Mutating a minibinder against an MmcQ/YjbR family DNA-binding protein

The target was an MmcQ/YjbR family DNA-binding protein: MLTFERVKEIVLAYPDTEETTSWDARSFKVNGKVILFWNPTHDAPVFKVSFEERDFLLEVDPDTFFTTDHHRPWPLILARPARVDMDWVKANIDQVWRAQVKKRTLKAWDGASLQA

The starting binder was: GFEEVAKKIGEAVLKLLKENNGNVDEDDVDDKIVEVVKENPEFRILSFKVSLERDEDGKVLKASIEIILVSKGMGPYNLEVSSDGKIIIERVR

Predicted complex (target, then binder):
């Protein structure tokens, strides 16, 4: 079962990330942009995905992924913690961080990985 | 509202371009966007993407900003800021 503390551990292992509060939701950011939220009402993570990927996930795996009227206008999807695949979670966090982090930080990160 | 914040972002980016004679990179623009939105706490930045068009000397001619702010369901918006002082705000969706 995915927990907030497990998500926090994964996200904060990336450079320049921080935990913050967005209204009543706990969230994580990099470079001033949200990586994900933890929705308090559903006690569930809210991930960033394209609208196209959201439509796909809702179609093929509605037991795991869902949306609400509040989240529908944005490229976001909720996932049930007891069902979501950890590899999917890690891949989502990685791709969102890479898309949002400062170019200087990403270049340093990839350069260090190549030397190690 | 959103339009007011978008204008503030455009003006701040334009000032950045003018003060640096177009010698800015995407990270410099990122910092300015974050700074402006922090001053407007009713919004959170869900995402933004900065694209810079440059001349042959590498000086920025135009900054295009696609931004999604979480609030009353407004956005995504595209912002174009040209070094000649032109600011265009356009709803993408």
């Amino acid at each position: 079962m995915l927990t907030f503390e497990r998500v926090k551990e994964i996200v904060l292992a990336y450079p320049d990330t921080e935990e913050t509060t967005s209204w009543d939701a706990r969230s994580f950011k990099v470079n001033g942009k949200v990586i994900l939220f933890w929705n308090p009402t559903h006690d569930a993570p809210v991930f960033k995905v394209s609208f196209e990927e959201r439509d796909f996930l809702l179609e093929v795996d509605p037991d795991t992924f869902f949306t609400t009227d509040h989240h529908r206008p944005w490229p976001l999807i909720l996932a049930r913690p007891a069902r979501v695949d950890m590899d999917w979670v890690k891949a989502n966090i990685d791709q969102v961080w890479r898309a949002q982090v400062k170019k200087r930080t990403l270049k340093a990160w990839d350069g260090a990985s190549l030397q190690a | 509202g959103f339009e007011e914040v978008a204008k503030k972002i455009g003006e701040a980016v334009l000032k950045l371009l003018k003060e640096n004679n177009g010698n800015v990179d995407e990270d410099d623009v990122d910092d300015k966007i974050v700074e402006v939105v922090k001053e407007n706490p009713e919004f959170r930045i869900l995402s933004f993407k900065v694209s810079l068009e440059r001349d042959e000397d590498g000086k920025v001619l135009k900054a295009s900003i696609e931004i999604i702010l979480v609030s009353k369901g407004m956005g995504p918006y595209n912002l174009e800021v040209s070094s000649d002082g032109k600011i265009i705000i356009e709803r993408v969706r």

All structures and outcomes here came from computer predictions, and none was measured in a lab.

Step 1 mutated the binder's glycine 73 to serine, and computed binding stayed about level. This loop glycine had only grazed the target's Trp74, and serine found no lasting partner. Elsewhere, the binder's Lys72 settled against target Trp23, while its Ile68 and Arg93 left target Pro75 and Phe51, respectively. The starting design remained the parent, the best design so far and the basis for the next mutation.

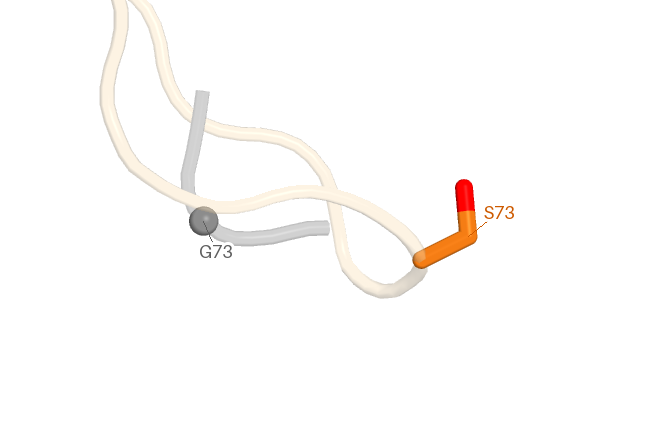
Glycine 73 to serine, with the old binder laid onto the new pose, the old side chain gray and the new one orange; target residues are blue in close-ups, but none is near enough to appear here. In every panel, a dashed line is a polar contact in that particular model; only those that persist from model to model count as bonds in the text.

Step 2 changed arginine 44 to glutamine in the binder's first strand, with a neutral predicted effect. The arginine had rested against target Trp23, with its positive charge near that of target Lys29. Glutamine kept the tryptophan contact and hydrogen bonded to the lysine, but this more compatible pairing was not enough to replace the parent.

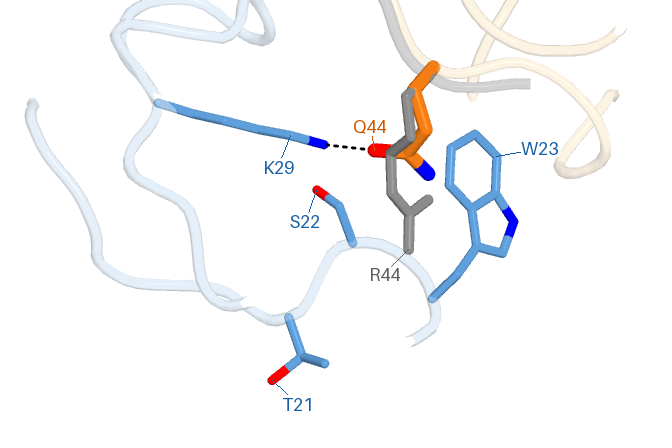
Arginine 44 to glutamine, with target Thr21, Ser22, Trp23 and Lys29.

In step 3, valine 34 to leucine in the binder's second helix made no real difference to the calculation. Valine had touched target Gly32, and the longer leucine reached Asn31 as well. A salt bridge also appeared between binder Asp30 and target Lys33. Despite the added contacts, the parent stayed as it was.

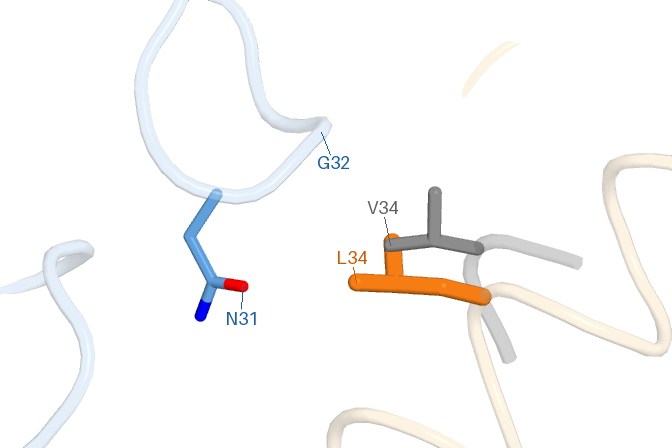
Valine 34 to leucine, beside target Asn31 and Gly32.

Step 4 took the binder's arginine 44 to serine, and computed binding was essentially unchanged. The small side chain only brushed the target's Ser22, Trp23 and Lys29. Relief from charge repulsion may have been offset by poorer packing, although glutamine had kept the packing and done no better. Serine was not kept.

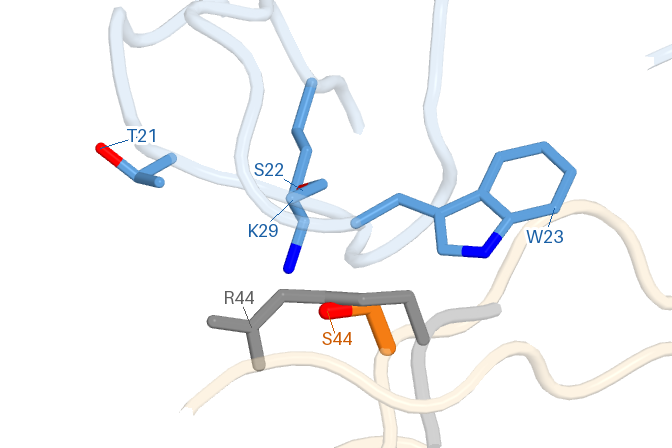
Arginine 44 to serine, with target Thr21, Ser22, Trp23 and Lys29.

Step 5, aspartate 31 to tyrosine in the binder's second helix, was strongly disfavored by the calculation. The aspartate had formed a salt bridge with target Lys102, whereas the variant could not be placed reliably on the target. Losing the charge, adding a bulky ring, or both could have been responsible. Aspartate stayed.

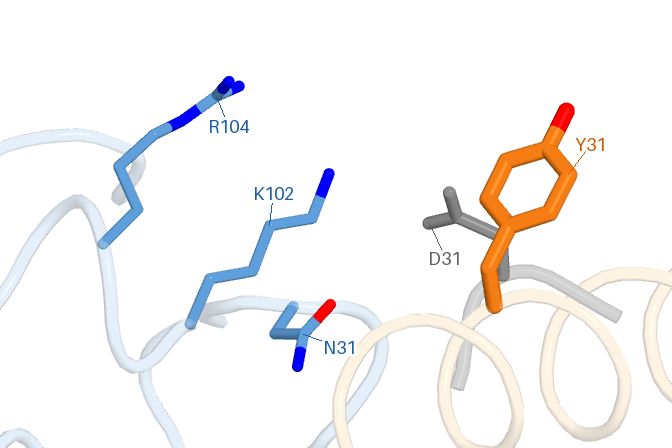
Aspartate 31 to tyrosine, with target Asn31, Lys102 and Arg104.

Step 6 mutated isoleucine 68 to tryptophan in the binder's second strand, and the predicted effect was negligible. Isoleucine had leaned on target Pro75, and the large ring covered Phe51 and Trp74 too. However, binder Arg93 lost its own contact with Phe51, so the mutation may have mostly redistributed the packing. It was set aside.

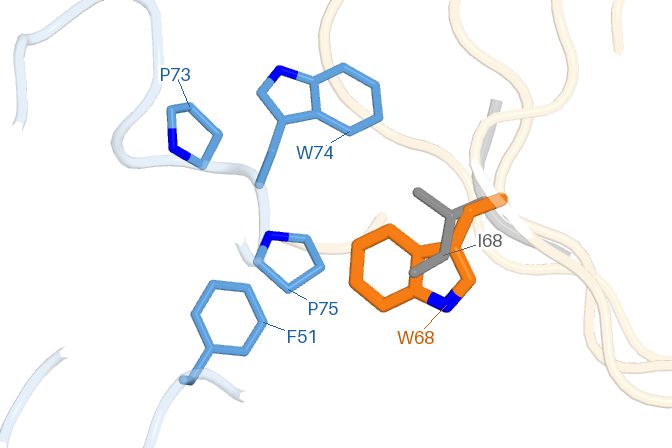
Isoleucine 68 to tryptophan, with target Phe51, Pro73, Trp74 and Pro75.

With isoleucine 45 to histidine in step 7, computed binding went down sharply. In the parent, this first-strand residue lay against target Lys33; the variant gave no trustworthy bound arrangement and was dropped. A branched hydrophobic side chain suits both a strand and the carbon stem of a lysine, and a polar ring probably served those roles less well.

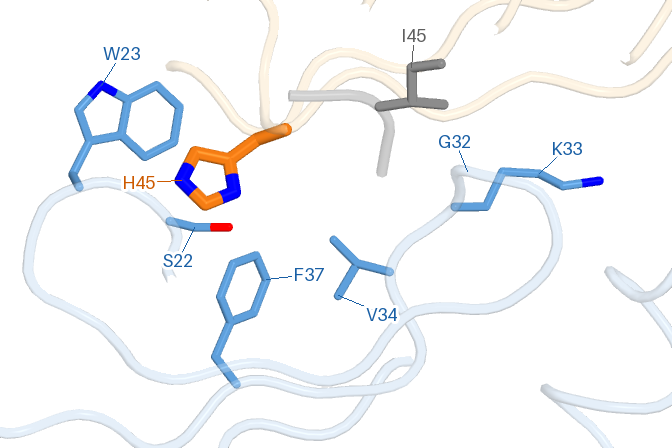
Isoleucine 45 to histidine, with the variant laid onto the parent's pose near target Trp23, Gly32, Lys33, Val34 and Phe37.

Step 8 changed aspartate 30 to glutamate in the binder's second helix, and the predicted effect was negative. Aspartate had hydrogen bonded to target Asn31, while the variant's placement was too uncertain to read contacts from. Since the charge was the same, the extra length or flexibility was the likely problem. The parent was retained.

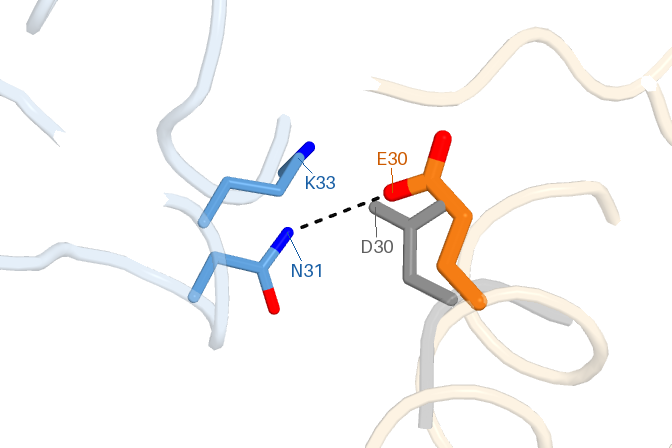
Aspartate 30 to glutamate, with target Asn31 and Lys33.

Step 9 made the same exchange in a binder loop, aspartate 25 to glutamate, and the calculation had no preference. The aspartate's salt bridge with target Arg104 disappeared, and glutamate made no consistent contact in its place. That bridge seemed dispensable, though aspartate remained in the parent.

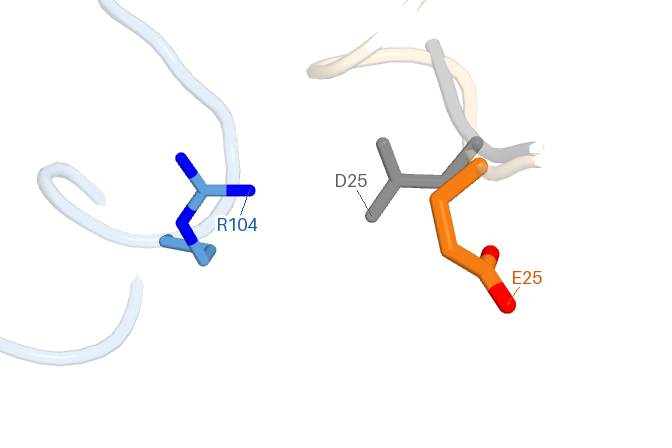
Aspartate 25 to glutamate, with target Arg104.

Step 10 combined aspartate 30 to glutamate, phenylalanine 43 to leucine, isoleucine 45 to methionine and glycine 73 to aspartate. Computed binding went down. In the parent, Asp30 and Ile45 had engaged target Asn31 and Lys33, while the two loop residues had little or no contact. The variant had no dependable pose and was discarded. Glutamate 30 had already been disfavored alone, making it a plausible contributor, but the other mutations' effects could not be separated.

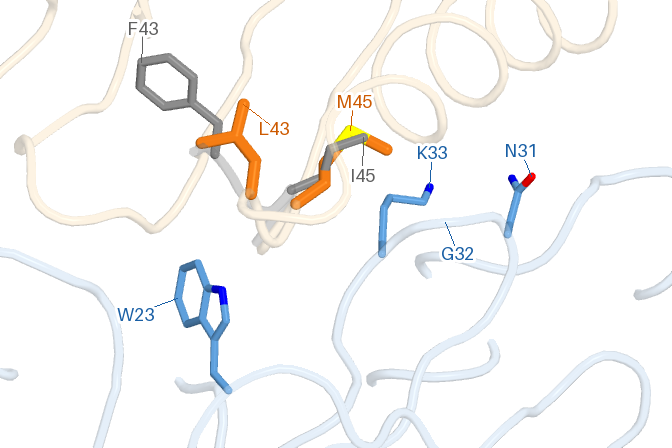
Isoleucine 45 to methionine and phenylalanine 43 to leucine, with target Trp23, Asn31, Gly32 and Lys33.

Step 11 mutated phenylalanine 48 to isoleucine in the binder's first strand, and computed binding went up by a large margin. Both side chains lay against target Lys33, but with isoleucine the backbone at this position also hydrogen bonded to target Gln100. Binder Asp30 gained a salt bridge with Lys33, although that bridge had brought no benefit in step 3. Removing the bulky ring may have let the strand seat better against the target. This variant became the parent.

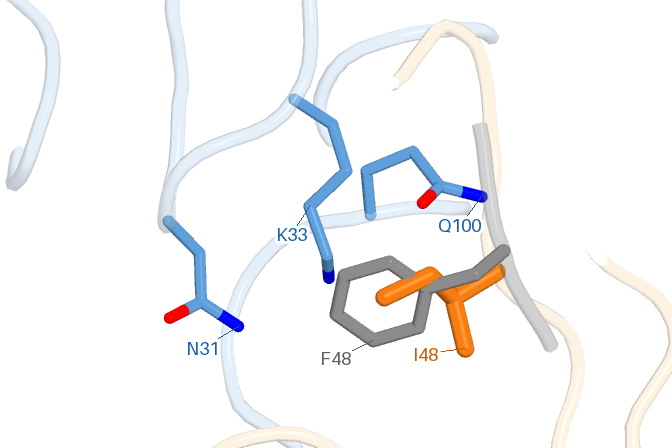
Phenylalanine 48 to isoleucine, with target Asn31, Lys33 and Gln100.

In step 12, methionine 74 to phenylalanine in the binder's third strand was neither favored nor disfavored by the calculation. Methionine had just skimmed the target's Trp74. Phenylalanine held no stable contact, despite having an aromatic partner nearby, and was not carried forward.

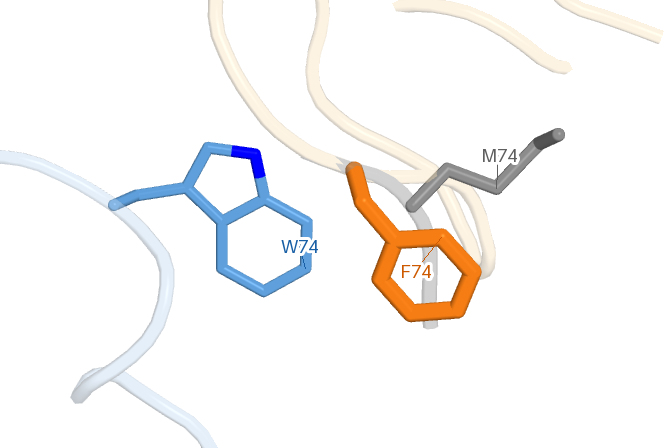
Binder methionine 74 to phenylalanine, with target Trp74.

Step 13 changed the binder's arginine 44 to glutamate, and the predicted effect was positive. Like arginine in the parent, glutamate rested against target Ser22 and Trp23. It also hydrogen bonded to Ser22 and replaced the repulsion from target Lys29 with a salt bridge. Glutamine and serine had been neutral here, albeit on an earlier parent, which suggested that supplying a negative charge mattered more than removing the positive one. The new parent carried Glu44 and Ile48.

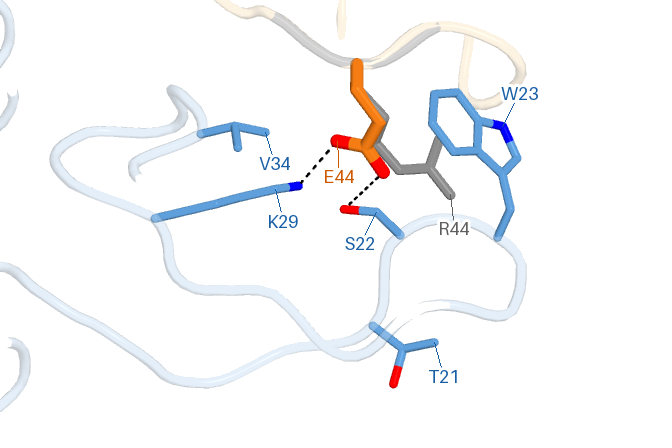
Arginine 44 to glutamate, with target Thr21, Ser22, Trp23, Lys29 and Val34.

Step 14, glycine 75 to alanine in the binder's third strand, left computed binding about where it was. Neither residue kept up any contact with the target, so the added methyl group apparently had little to act on. The parent did not change.

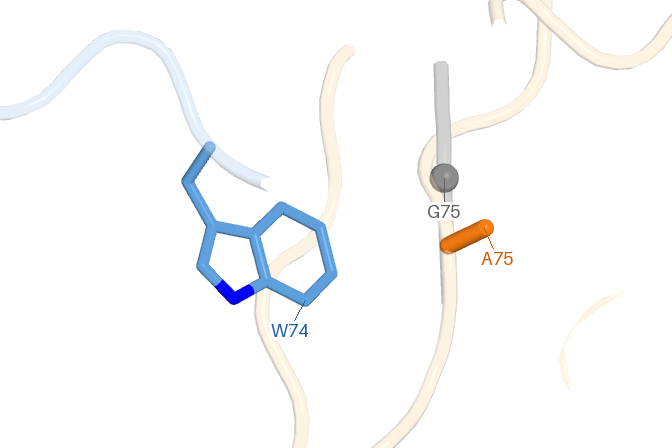
Glycine 75 to alanine, with target Trp74.

Step 15 combined isoleucine 48 to glutamine, valine 70 to methionine, glycine 75 to alanine and proline 76 to alanine. The set was favored by the calculation. Binder Gln48 preserved both the packing against target Lys33 and the backbone hydrogen bond to target Gln100. In the binder's second strand, Val70 had touched target Trp23 and Trp74, whereas the longer, flexible methionine lay against target Phe37. The two alanines lightly touched Trp74, where their predecessors had made no regular contact.

The surrounding interface shifted too. Binder Leu46 gained packing against target Lys48, binder Ser47 hydrogen bonded to that lysine, and binder Ile68 met target Trp74. In exchange, Trp74 lost its packing with binder Leu46 and its hydrogen bond with the backbone of binder Leu69, and binder Glu44 came off target Trp23. A better overall fit was a reasonable explanation, but no single mutation could be credited. All four passed into the new parent.

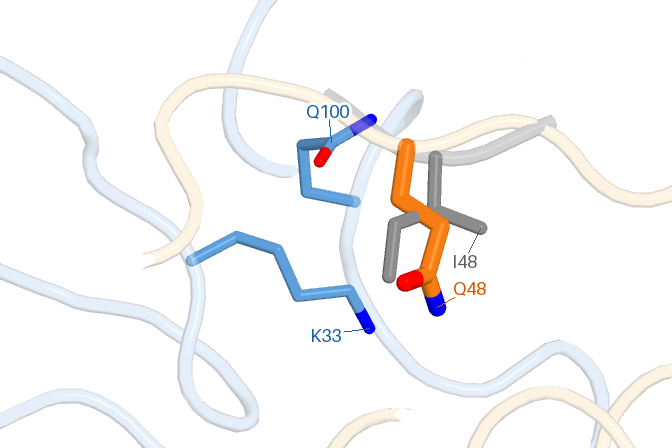
Isoleucine 48 to glutamine, with target Lys33 and Gln100.

Step 16 combined isoleucine 45 to methionine, serine 47 to aspartate, glutamine 48 to leucine and methionine 74 to isoleucine. The predicted effect was strongly negative. Binder positions 45, 48 and 74 kept their contacts, including the backbone pairing of residue 45 with target Val34. Asp47 even turned serine's hydrogen bond with target Lys48 into a salt bridge and added a hydrogen bond to target Gln100. Binder Leu46 and Lys72 did lose touch with target Leu76 and Trp23, respectively, but the contacts did not readily explain so large a drop. None of these mutations was kept.

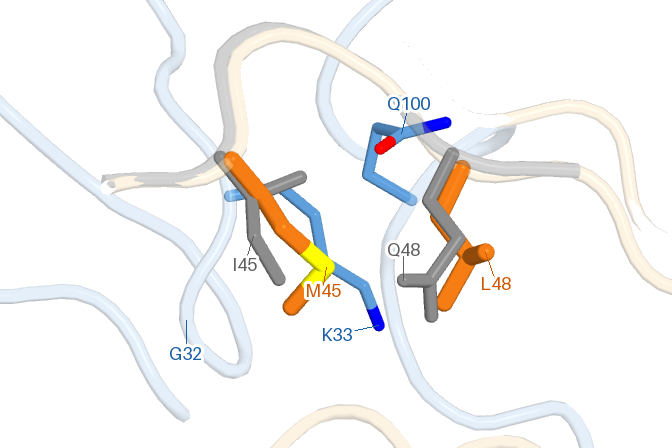
Isoleucine 45 to methionine and glutamine 48 to leucine, with target Gly32, Lys33 and Gln100.

Step 17 mutated aspartate 27 to glutamate in the binder's second helix, and computed binding held roughly steady. Glutamate still lay against target Lys102 and Lys103 and hydrogen bonded to the latter's backbone, but it gave up aspartate's contacts with target Arg104. Binder Asp25 and Asp31 also lost their salt bridges to that arginine, and binder Ser47 lost its bond to target Lys48. New packing of binder Glu44 against target Lys29 and a hydrogen bond from binder Arg93 to the backbone of target Pro73 may have compensated. The parent stood.

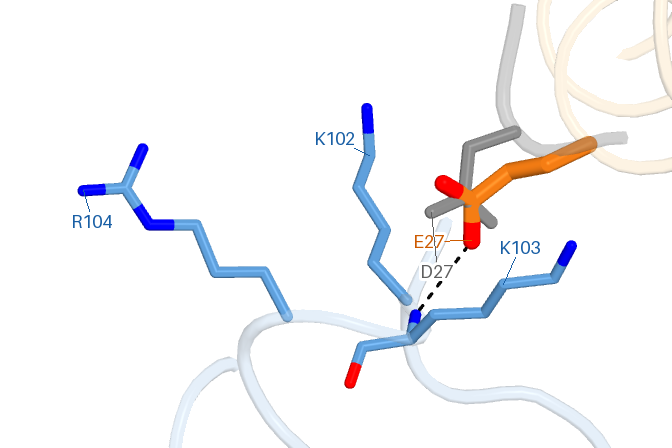
Aspartate 27 to glutamate, with target Lys102, Lys103 and Arg104.

The best design overall came from step 15 and differed from the start by Glu44, Gln48, Met70, Ala75 and Ala76. Its computed binding was far above the starting design's, and its interface was predicted with confidence.

Its sequence was: GFEEVAKKIGEAVLKLLKENNGNVDEDDVDDKIVEVVKENPEFEILSQKVSLERDEDGKVLKASIEIILMSKGMAAYNLEVSSDGKIIIERVR

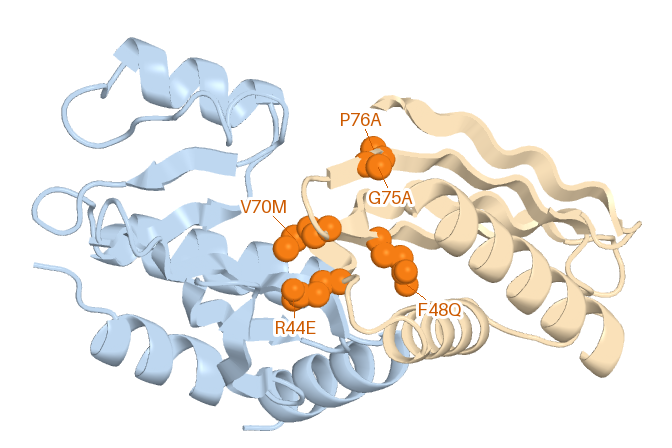
The whole final complex, with the target pale blue, the binder pale orange and the side chains that differ from the start as orange spheres.

Taken together, the predictions favored a binder whose first strand, from position 44 to 48, lay closely along the target. They preferred glutamate at 44, opposite target Lys29, and isoleucine at 45, against target Lys33. Leucine at 46, never varied, sat among target Val34, Phe37, Lys48 and Leu76, next to a hydrogen-bonding serine at 47. At 48, the favored designs had isoleucine or glutamine, with the backbone bonded to target Gln100. Beside this strand, the binder's hydrophobic Ile68, Met70 and Met74 covered the target's Phe37, Trp74 and Pro75, and aromatic replacements at 68 or 74 added nothing.

The predictions also favored keeping short acidic side chains on the binder's second helix, with Asp30 facing target Asn31 and Lys33, and Asp31 facing target Lys102 and Arg104. Binder positions 25 and 27 were more forgiving and accepted glutamate. The choices to avoid were glutamate at 30, tyrosine at 31, arginine at 44, histidine at 45 and phenylalanine at 48. Both combinations containing methionine at 45 were also disfavored, although that mutation was never tested alone.